Side-chain replacements in a minibinder against SecB

The target was the protein-export protein SecB from Erythrobacter litoralis.

Target sequence: MADEGDVLTDLDMDPAAGGNGADNRPTAGFITQYIKDMSVENPNAPGVYQWQEQPQIDLQFNIGANAVNEEVTEVELKINVEAKTDQGALYIIELVYAGLVGIRNLGDDQAHMFVYAEAPRILFPFARRVIADATRDLGFQPLMLDPIDFNGLYMQRLQQKAAEEAQGEGGETPAGDA

Starting binder sequence: GRIIIIIIMLKMKNKKGEEKYYDVELEFDEDDEGYKKFLEFLEELNYLSYDEFGEIARKFLYDVLGEEKFEKIFQ

Here is the predicted structure of the unmutated complex.
């Protein structure tokens, strides 16, 4: 078993050889995670706690990325939740859950996939817990978000883009978000 | 493969019953068993009930850190 995952970088390495250091290995990972922004509304308290109807949950999420420097990107998982009935909203939550991602020695395609697929996959269970805690503290049963296949969605977008480019010679570009 | 570095951020009770935040840094070679266990852990978290998080997180961290590092963090 490899029980020692830490590798000393460059301090004891031969400076002449580019292939003998841990610095050459592709590396990606999180420096930190945090709630970047959150709003929580309980607009019909206290009357809402006597409502009998099962709420409908509307969920939207988006992935964002903000370059900090050449090796560091802030990845954002944006989650908006509204629980509502015909009588009105039980709650409205807007969460931006973020992580600082460091990337070294990855090609552009691999870095893009880490930022837009793998990092959100890692962030999601923790953002899921933030939402569950908030809904419990609002006085409702904890909302446990269903899992999302971030890697699958990312691959679908790559396949869709490739198909559109292969069919749309001459540069037709659909209006849409990244 | 890649080197993957992950911060696990946990809010859990310590041995004295006090809620504390724990930041655990993990480093994996993507091709090793530890990273496979990490991906399984993420999958488990997506299906847990609200009350099971702490137990699952501790079990995962014990398995990938080993007893000595685990005990240092969760004293």
């Amino acid at each position: 078993m490899a029980d020692e995952g830490d590798v000393l970088t460059d301090l004891d390495m031969d400076p002449a050889a580019g292939g003998n250091g841990a610095d050459n290995r592709p590396t990606a990972g999180f420096i930190t995670q945090y709630i970047k922004d959150m709003s929580v509304e309980n607009p019909n308290a206290p009357g809402v706690y006597q409502w009998q109807e099962q709420p409908q949950i509307d969920l939207q999420f988006n992935i964002g990325a903000n370059a900090v420097n050449e090796e560091v990107t802030e990845v954002e998982l944006k989650i908006n939740v509204e629980a509502k009935t015909d009588q009105g909203a039980l709650y409205i939550i807007e969460l931006v859950y973020a992580g600082l991602v460091g990337i070294r020695n990855l090609g552009d395609d691999q870095a893009h996939m880490f930022v837009y697929a793998e990092a959100p996959r890692i962030l999601f269970p923790f953002a899921r817990r933030v939402i569950a805690d908030a809904t419990r503290d609002l006085g409702f049963q904890p909302l446990m978000l269903d899992p999302i296949d971030f890697n699958g969605l990312y691959m679908q977008r790559l396949q869709q883009k490739a198909a559109e480019e292969a069919q749309g010679e001459g540069g037709e570009t659909p209006a849409g978000d990244a | 493969g890649r080197i993957i570095i992950i911060i696990i951020m946990l809010k859990m009770k310590n041995k004295k019953g006090e809620e504390k935040y724990y930041d655990v840094e993990l480093e994996f070679d993507e091709d090793d068993e530890g990273y496979k266990k990490f991906l399984e852990f993420l999958e488990e978290l997506n299906y847990l009930s609200y009350d099971e998080f702490g137990e699952i997180a501790r079990k995962f961290l014990y398995d990938v850190l080993g007893e000595e590092k685990f005990e240092k963090i969760f004293q």

All structures and outcomes here were computed predictions, and none was checked by experiment.

The effect of glutamine in place of the binder's Ile5, judged against the starting design, was neutral for predicted binding. Either residue, in the binder's first strand, made backbone hydrogen bonds with target Ala28 and Phe30, a pairing that needs no particular side chain. The starting design remained the incumbent, meaning the best so far.

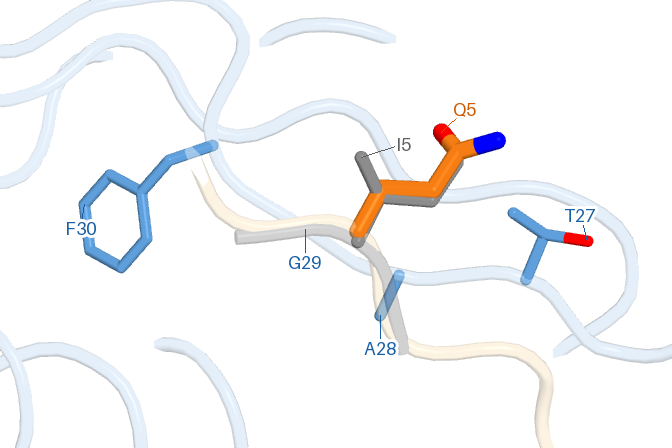
Glutamine (orange) in place of binder Ile5 (gray), with target Thr27 to Phe30 in blue. Here and below, any dashes link polar atoms that lie close in one sampled model; the text goes by what most predictions agree on, which may be fewer bonds.

The next variant, glutamine in place of Glu27 in the binder's second strand, brought no real change in predicted binding. The glutamate had only grazed target Val7, whereas the neutral amide lay against target Met13 and Asp14 and hydrogen-bonded to their backbone. Losses elsewhere, including binder Ile6 against target Ile122, may have offset that. Glu27 stayed.

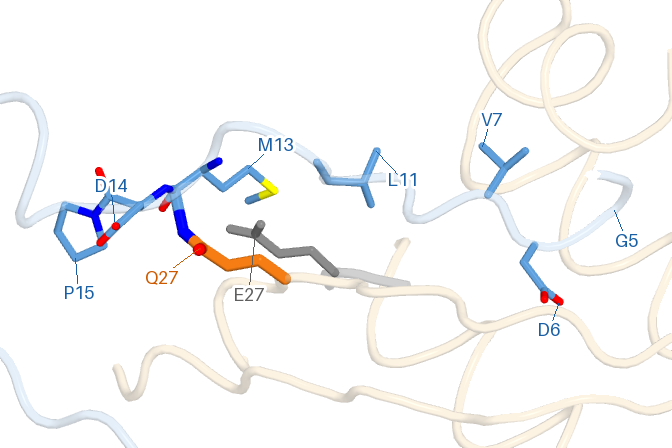
Glutamine in place of binder Glu27, with target Val7, Met13 and Asp14.

With tryptophan in place of Gly1 at the binder's N-terminus, predicted binding was diminished. The glycine had formed a backbone hydrogen bond with target Arg25, but the variant could not be placed reliably on the target. A bulky indole may fit poorly there, though no contacts were available to show it. Gly1 was retained.

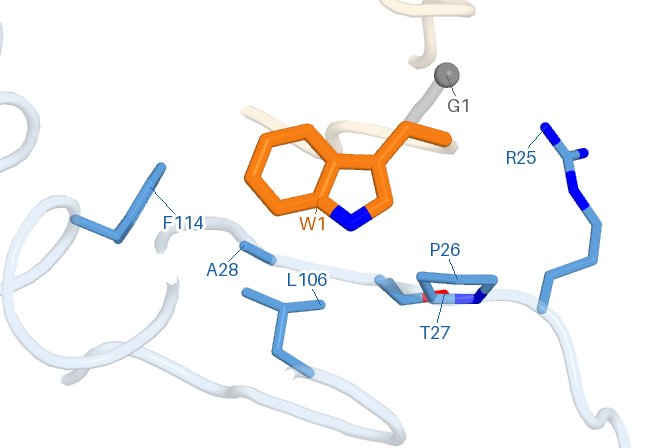
Tryptophan in place of binder Gly1, with target Arg25, Pro26, Leu106 and Phe114.

Basically, glutamate in place of Phe53 in the binder's second helix pushed predicted binding upward. The phenylalanine had rested against target Arg129, and the glutamate kept that contact while adding a salt bridge. An acid plausibly suited this arginine-rich target helix, although the pose also shifted and binder Met9 gained a backbone hydrogen bond to the same arginine. This variant became the incumbent.

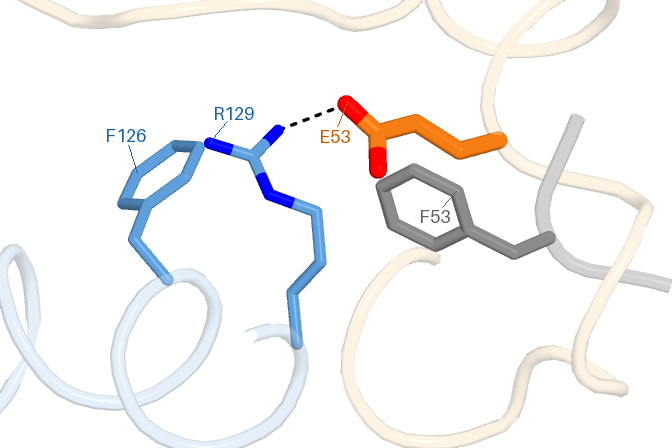
Glutamate in place of binder Phe53, with target Phe126 and Arg129.

The effect of asparagine in place of Tyr21, in the binder's second strand, was a reduction in modelled binding. The tyrosine had reached target Arg129, while the shorter asparagine held no lasting contact. The pose moved, binder Leu10 left target Phe126, and binder Lys11 came near the similarly charged target Arg129. Any of these could have contributed, and the replacement was dropped.

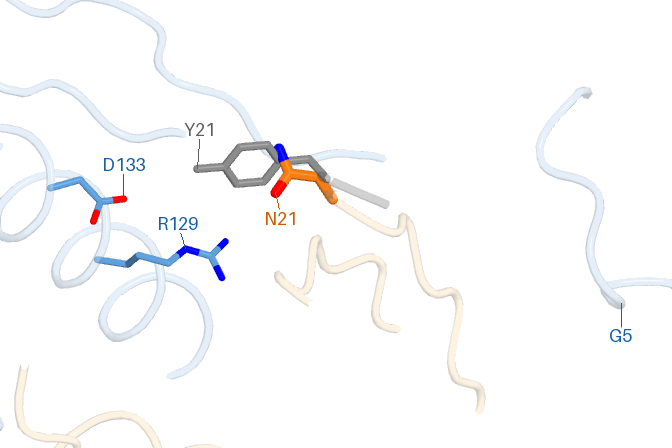
Asparagine in place of binder Tyr21, with target Gly5, Arg129 and Asp133.

Methionine in place of the binder's Ile5 came out as a predicted improvement on the incumbent. Backbone pairing with target Ala28 and Phe30 was unchanged and nothing new formed elsewhere, so the contacts did not readily explain the gain. A possible repulsion between binder Glu25 and target Asp10 disappeared, but so did some packing. Met5 was carried forward with Glu53.

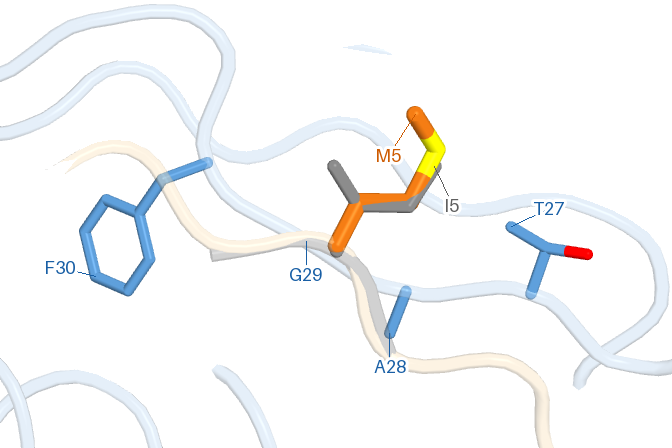
Methionine in place of binder Ile5, with target Thr27 to Phe30.

When serine was examined in place of Met9 in the binder's first strand, computed binding was essentially unaffected. The backbone hydrogen bond to target Arg129 survived, suggesting that the long side chain was dispensable. Binder Tyr21 also settled against that arginine without evident benefit. The incumbent stood.

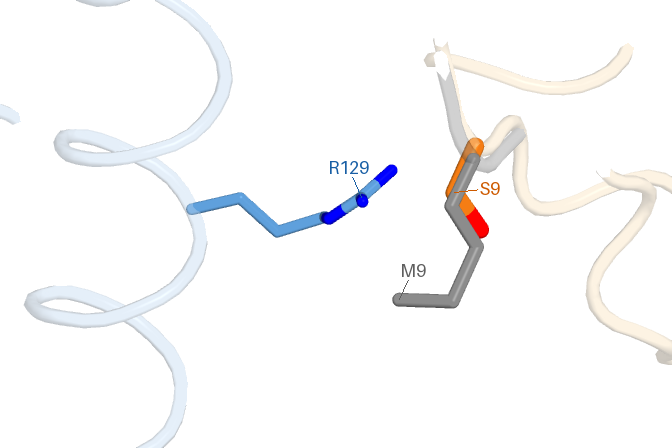
Serine in place of binder Met9, with target Arg129.

Valine in place of the binder's Met5 sent predicted binding downward. The backbone still paired with target Ala28 and Phe30, but binder Ile6 lost touch with target Ile122, and binder Leu42 with target Pro125. Valine normally suits a strand, so the cost may have come indirectly, through looser hydrophobic packing. Met5 stayed.

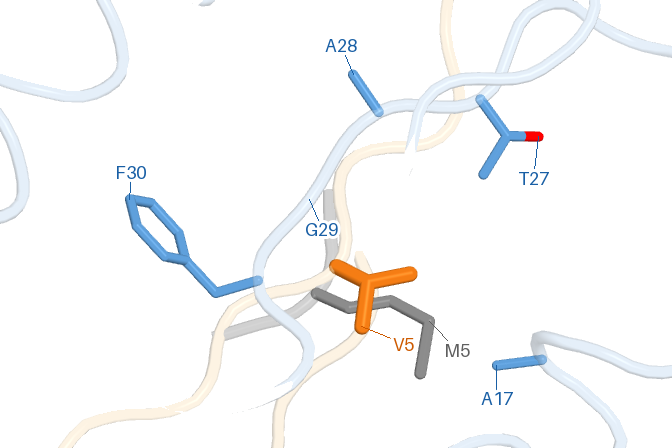
Valine in place of binder Met5, with target Ala17 and Thr27 to Phe30.

Judged against the incumbent, the effect of alanine in place of Leu48, in the loop between the binder's first and second helices, was an improvement in predicted binding. Both residues made a backbone hydrogen bond to target Arg128. However, binder Glu53 switched its salt bridge from target Arg129 to Arg128, and binder Ile7 regained contact with target Phe30. Removing the leucine may have let this region settle differently. Ala48 joined the incumbent.

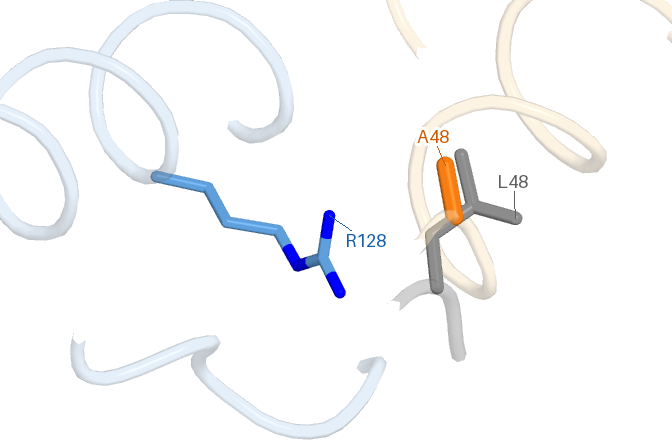
Alanine in place of binder Leu48, with target Arg128.

For isoleucine in place of Tyr47, at the end of the binder's first helix, the prediction was no change from the incumbent. The ring had leaned on target Pro147, whereas isoleucine only brushed that proline and target Arg128. Aromatic rings often pair well with proline, but either this pairing mattered little or new contacts with target Glu4 compensated. Tyr47 was kept.

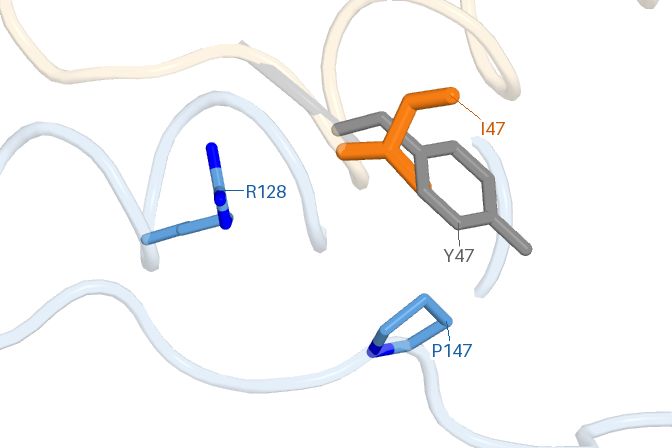
Isoleucine in place of binder Tyr47, with target Arg128 and Pro147.

Proline was then examined in place of Ile8 in the binder's first strand, and expected binding was about the same. Proline lacks a backbone NH and often disrupts strands, yet it preserved the nonpolar contact with target Phe126. In a shifted pose, binder Ile7 left target Phe30 and Ile31 while binder Met9 met target Gln33 and Phe126, perhaps an even trade. Ile8 remained.

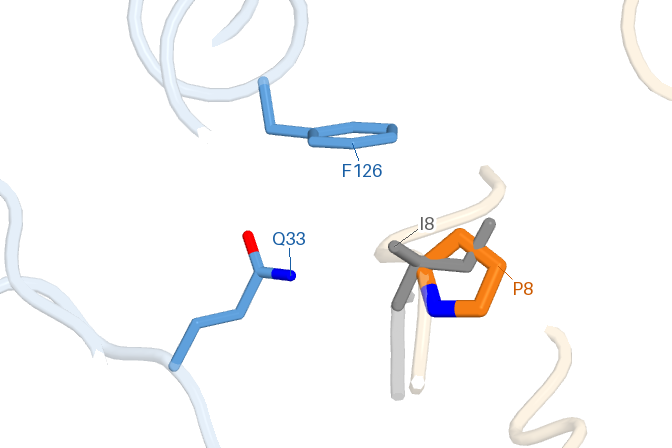
Proline in place of binder Ile8, with target Gln33 and Phe126.

Glutamine in place of the binder's Ala48 basically moved predicted binding nowhere. The loop's backbone hydrogen bond to target Arg128 persisted, though the pose shifted and binder Glu53 lost its salt bridge to that residue. Since the larger glutamine did about as well, small size alone seemed unlikely to explain alanine's advantage over leucine. Ala48 stayed.

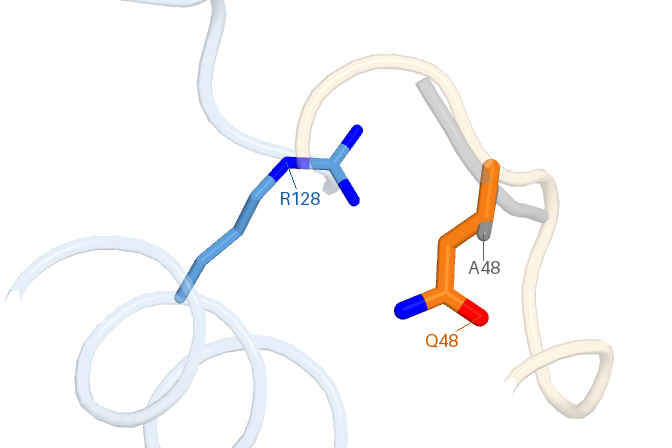
Glutamine in place of binder Ala48, with target Arg128.

The effect of isoleucine in place of Arg2, just before the binder's first strand, was neutral for modelled binding. The arginine had lain against target Pro26 and Leu106 and formed a salt bridge with target Glu118. Isoleucine gave up the bridge, kept the packing and added target Thr27, so nonpolar contact may have been enough here. The incumbent was unchanged.

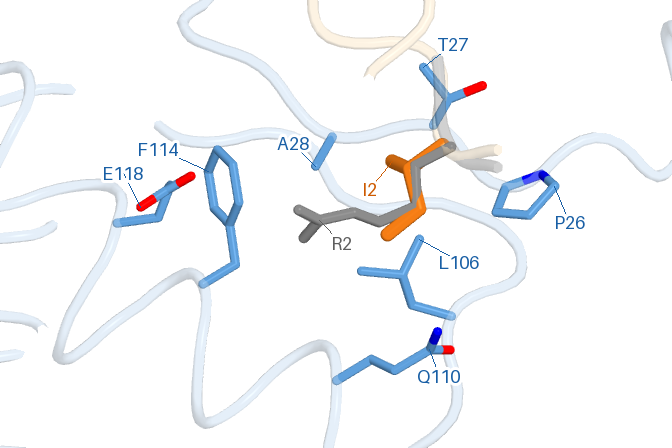
Isoleucine in place of binder Arg2, with target Pro26, Thr27, Leu106 and Glu118.

The variant with phenylalanine in place of Ile3, in the binder's first strand, was a predicted regression from the incumbent. It kept the backbone pairing with target Pro26 and Ala28 and the contacts with target Arg25 and Thr27, and also reached target Pro15 and Ala16. The cost may have arisen farther along, where binder Lys11 approached the positive target Arg129 and Arg136 and binder Met9 lost its backbone hydrogen bond. Ile3 was retained.

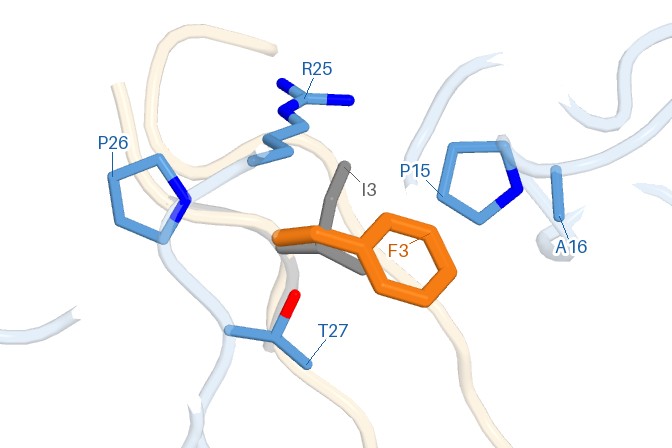
Phenylalanine in place of binder Ile3, with target Pro15, Ala16, Arg25 and Thr27.

With alanine in place of the binder's Met5, computed binding was largely unaffected. The methionine's contact with target Gly29 vanished, while pairing with target Ala28 and Phe30 held. Side-chain length thus seemed unimportant. The position may disfavor beta-branched isoleucine and valine, though that was at best a partial explanation, since unbranched glutamine had only matched isoleucine in the starting design. Met5 was kept.

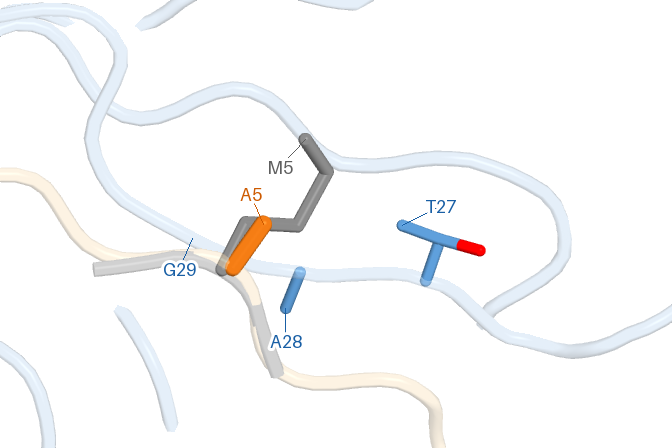
Alanine in place of binder Met5, with target Thr27, Ala28 and Gly29.

Methionine in place of Asp23, in the binder's second strand, pushed predicted binding far downward. The aspartate had skimmed the target's N-terminal tail from Gly5 to Leu8, and the methionine paired its backbone with target Asp6 and Leu8. Meanwhile binder Ile7, Met9 and Glu53 lost their respective contacts with target Phe30, Arg129 and Arg128. Engaging the tail may have compromised the main interface, but the contacts did not account for so large a drop. The variant was set aside.

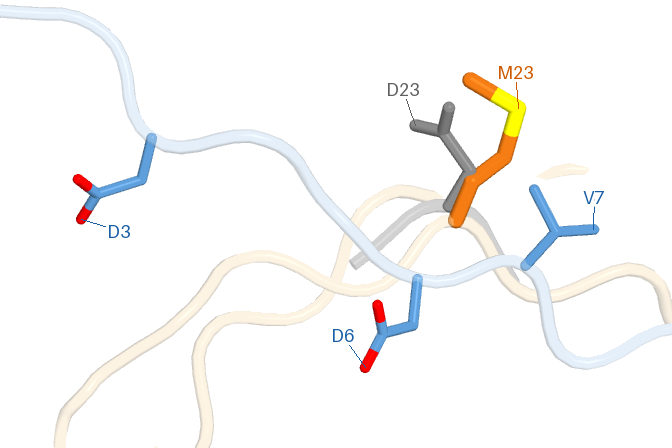
Methionine in place of binder Asp23, with target Asp3, Asp6 and Val7.

The best design overall carried methionine in place of Ile5, alanine in place of Leu48 and glutamate in place of Phe53, and its predicted binding was far better than that of the start, with a confidently modelled interface.

Final binder sequence: GRIIMIIIMLKMKNKKGEEKYYDVELEFDEDDEGYKKFLEFLEELNYASYDEEGEIARKFLYDVLGEEKFEKIFQ

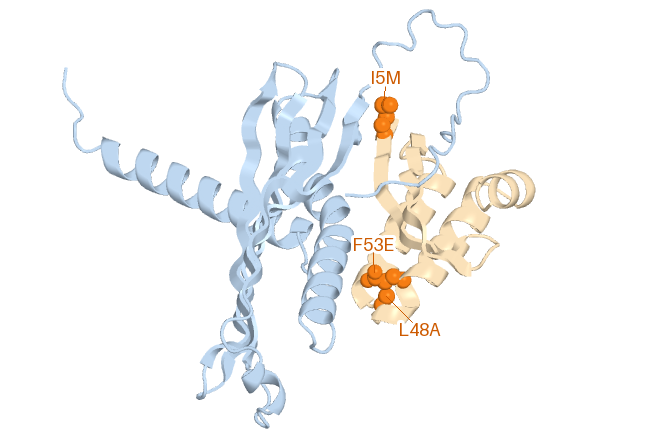
The whole final complex, with the target pale blue, the binder pale orange, and binder Met5, Ala48 and Glu53 as orange spheres.

The predictions favored a binder whose first strand paired with target Pro26, Ala28 and Phe30 through the backbone of positions 3 and 5. Isoleucine did better than phenylalanine at position 3, and methionine or alanine served at position 5. Hydrophobic binder residues Ile6, Ile8, Leu10, Phe38, Leu42 and Leu45 covered the target patch of Ile122, Pro125 and Phe126, while binder Asn46 lay against target Phe124 and Pro147, and binder Tyr50 hydrogen-bonded to target Asp133. Most of those were never varied.

Near target Arg128 and Arg129, the predictions favored glutamate at binder position 53, although some variants lost its salt bridge without penalty. They also favored alanine or glutamine over leucine at binder position 48, and tolerated the replacements tried at 2, 8, 9, 27 and 47. The binder replacements to avoid were tryptophan at 1, phenylalanine at 3, valine at 5, asparagine at 21 and especially methionine at 23. Extra contacts with the target's N-terminal tail were no reliable sign of better predicted binding.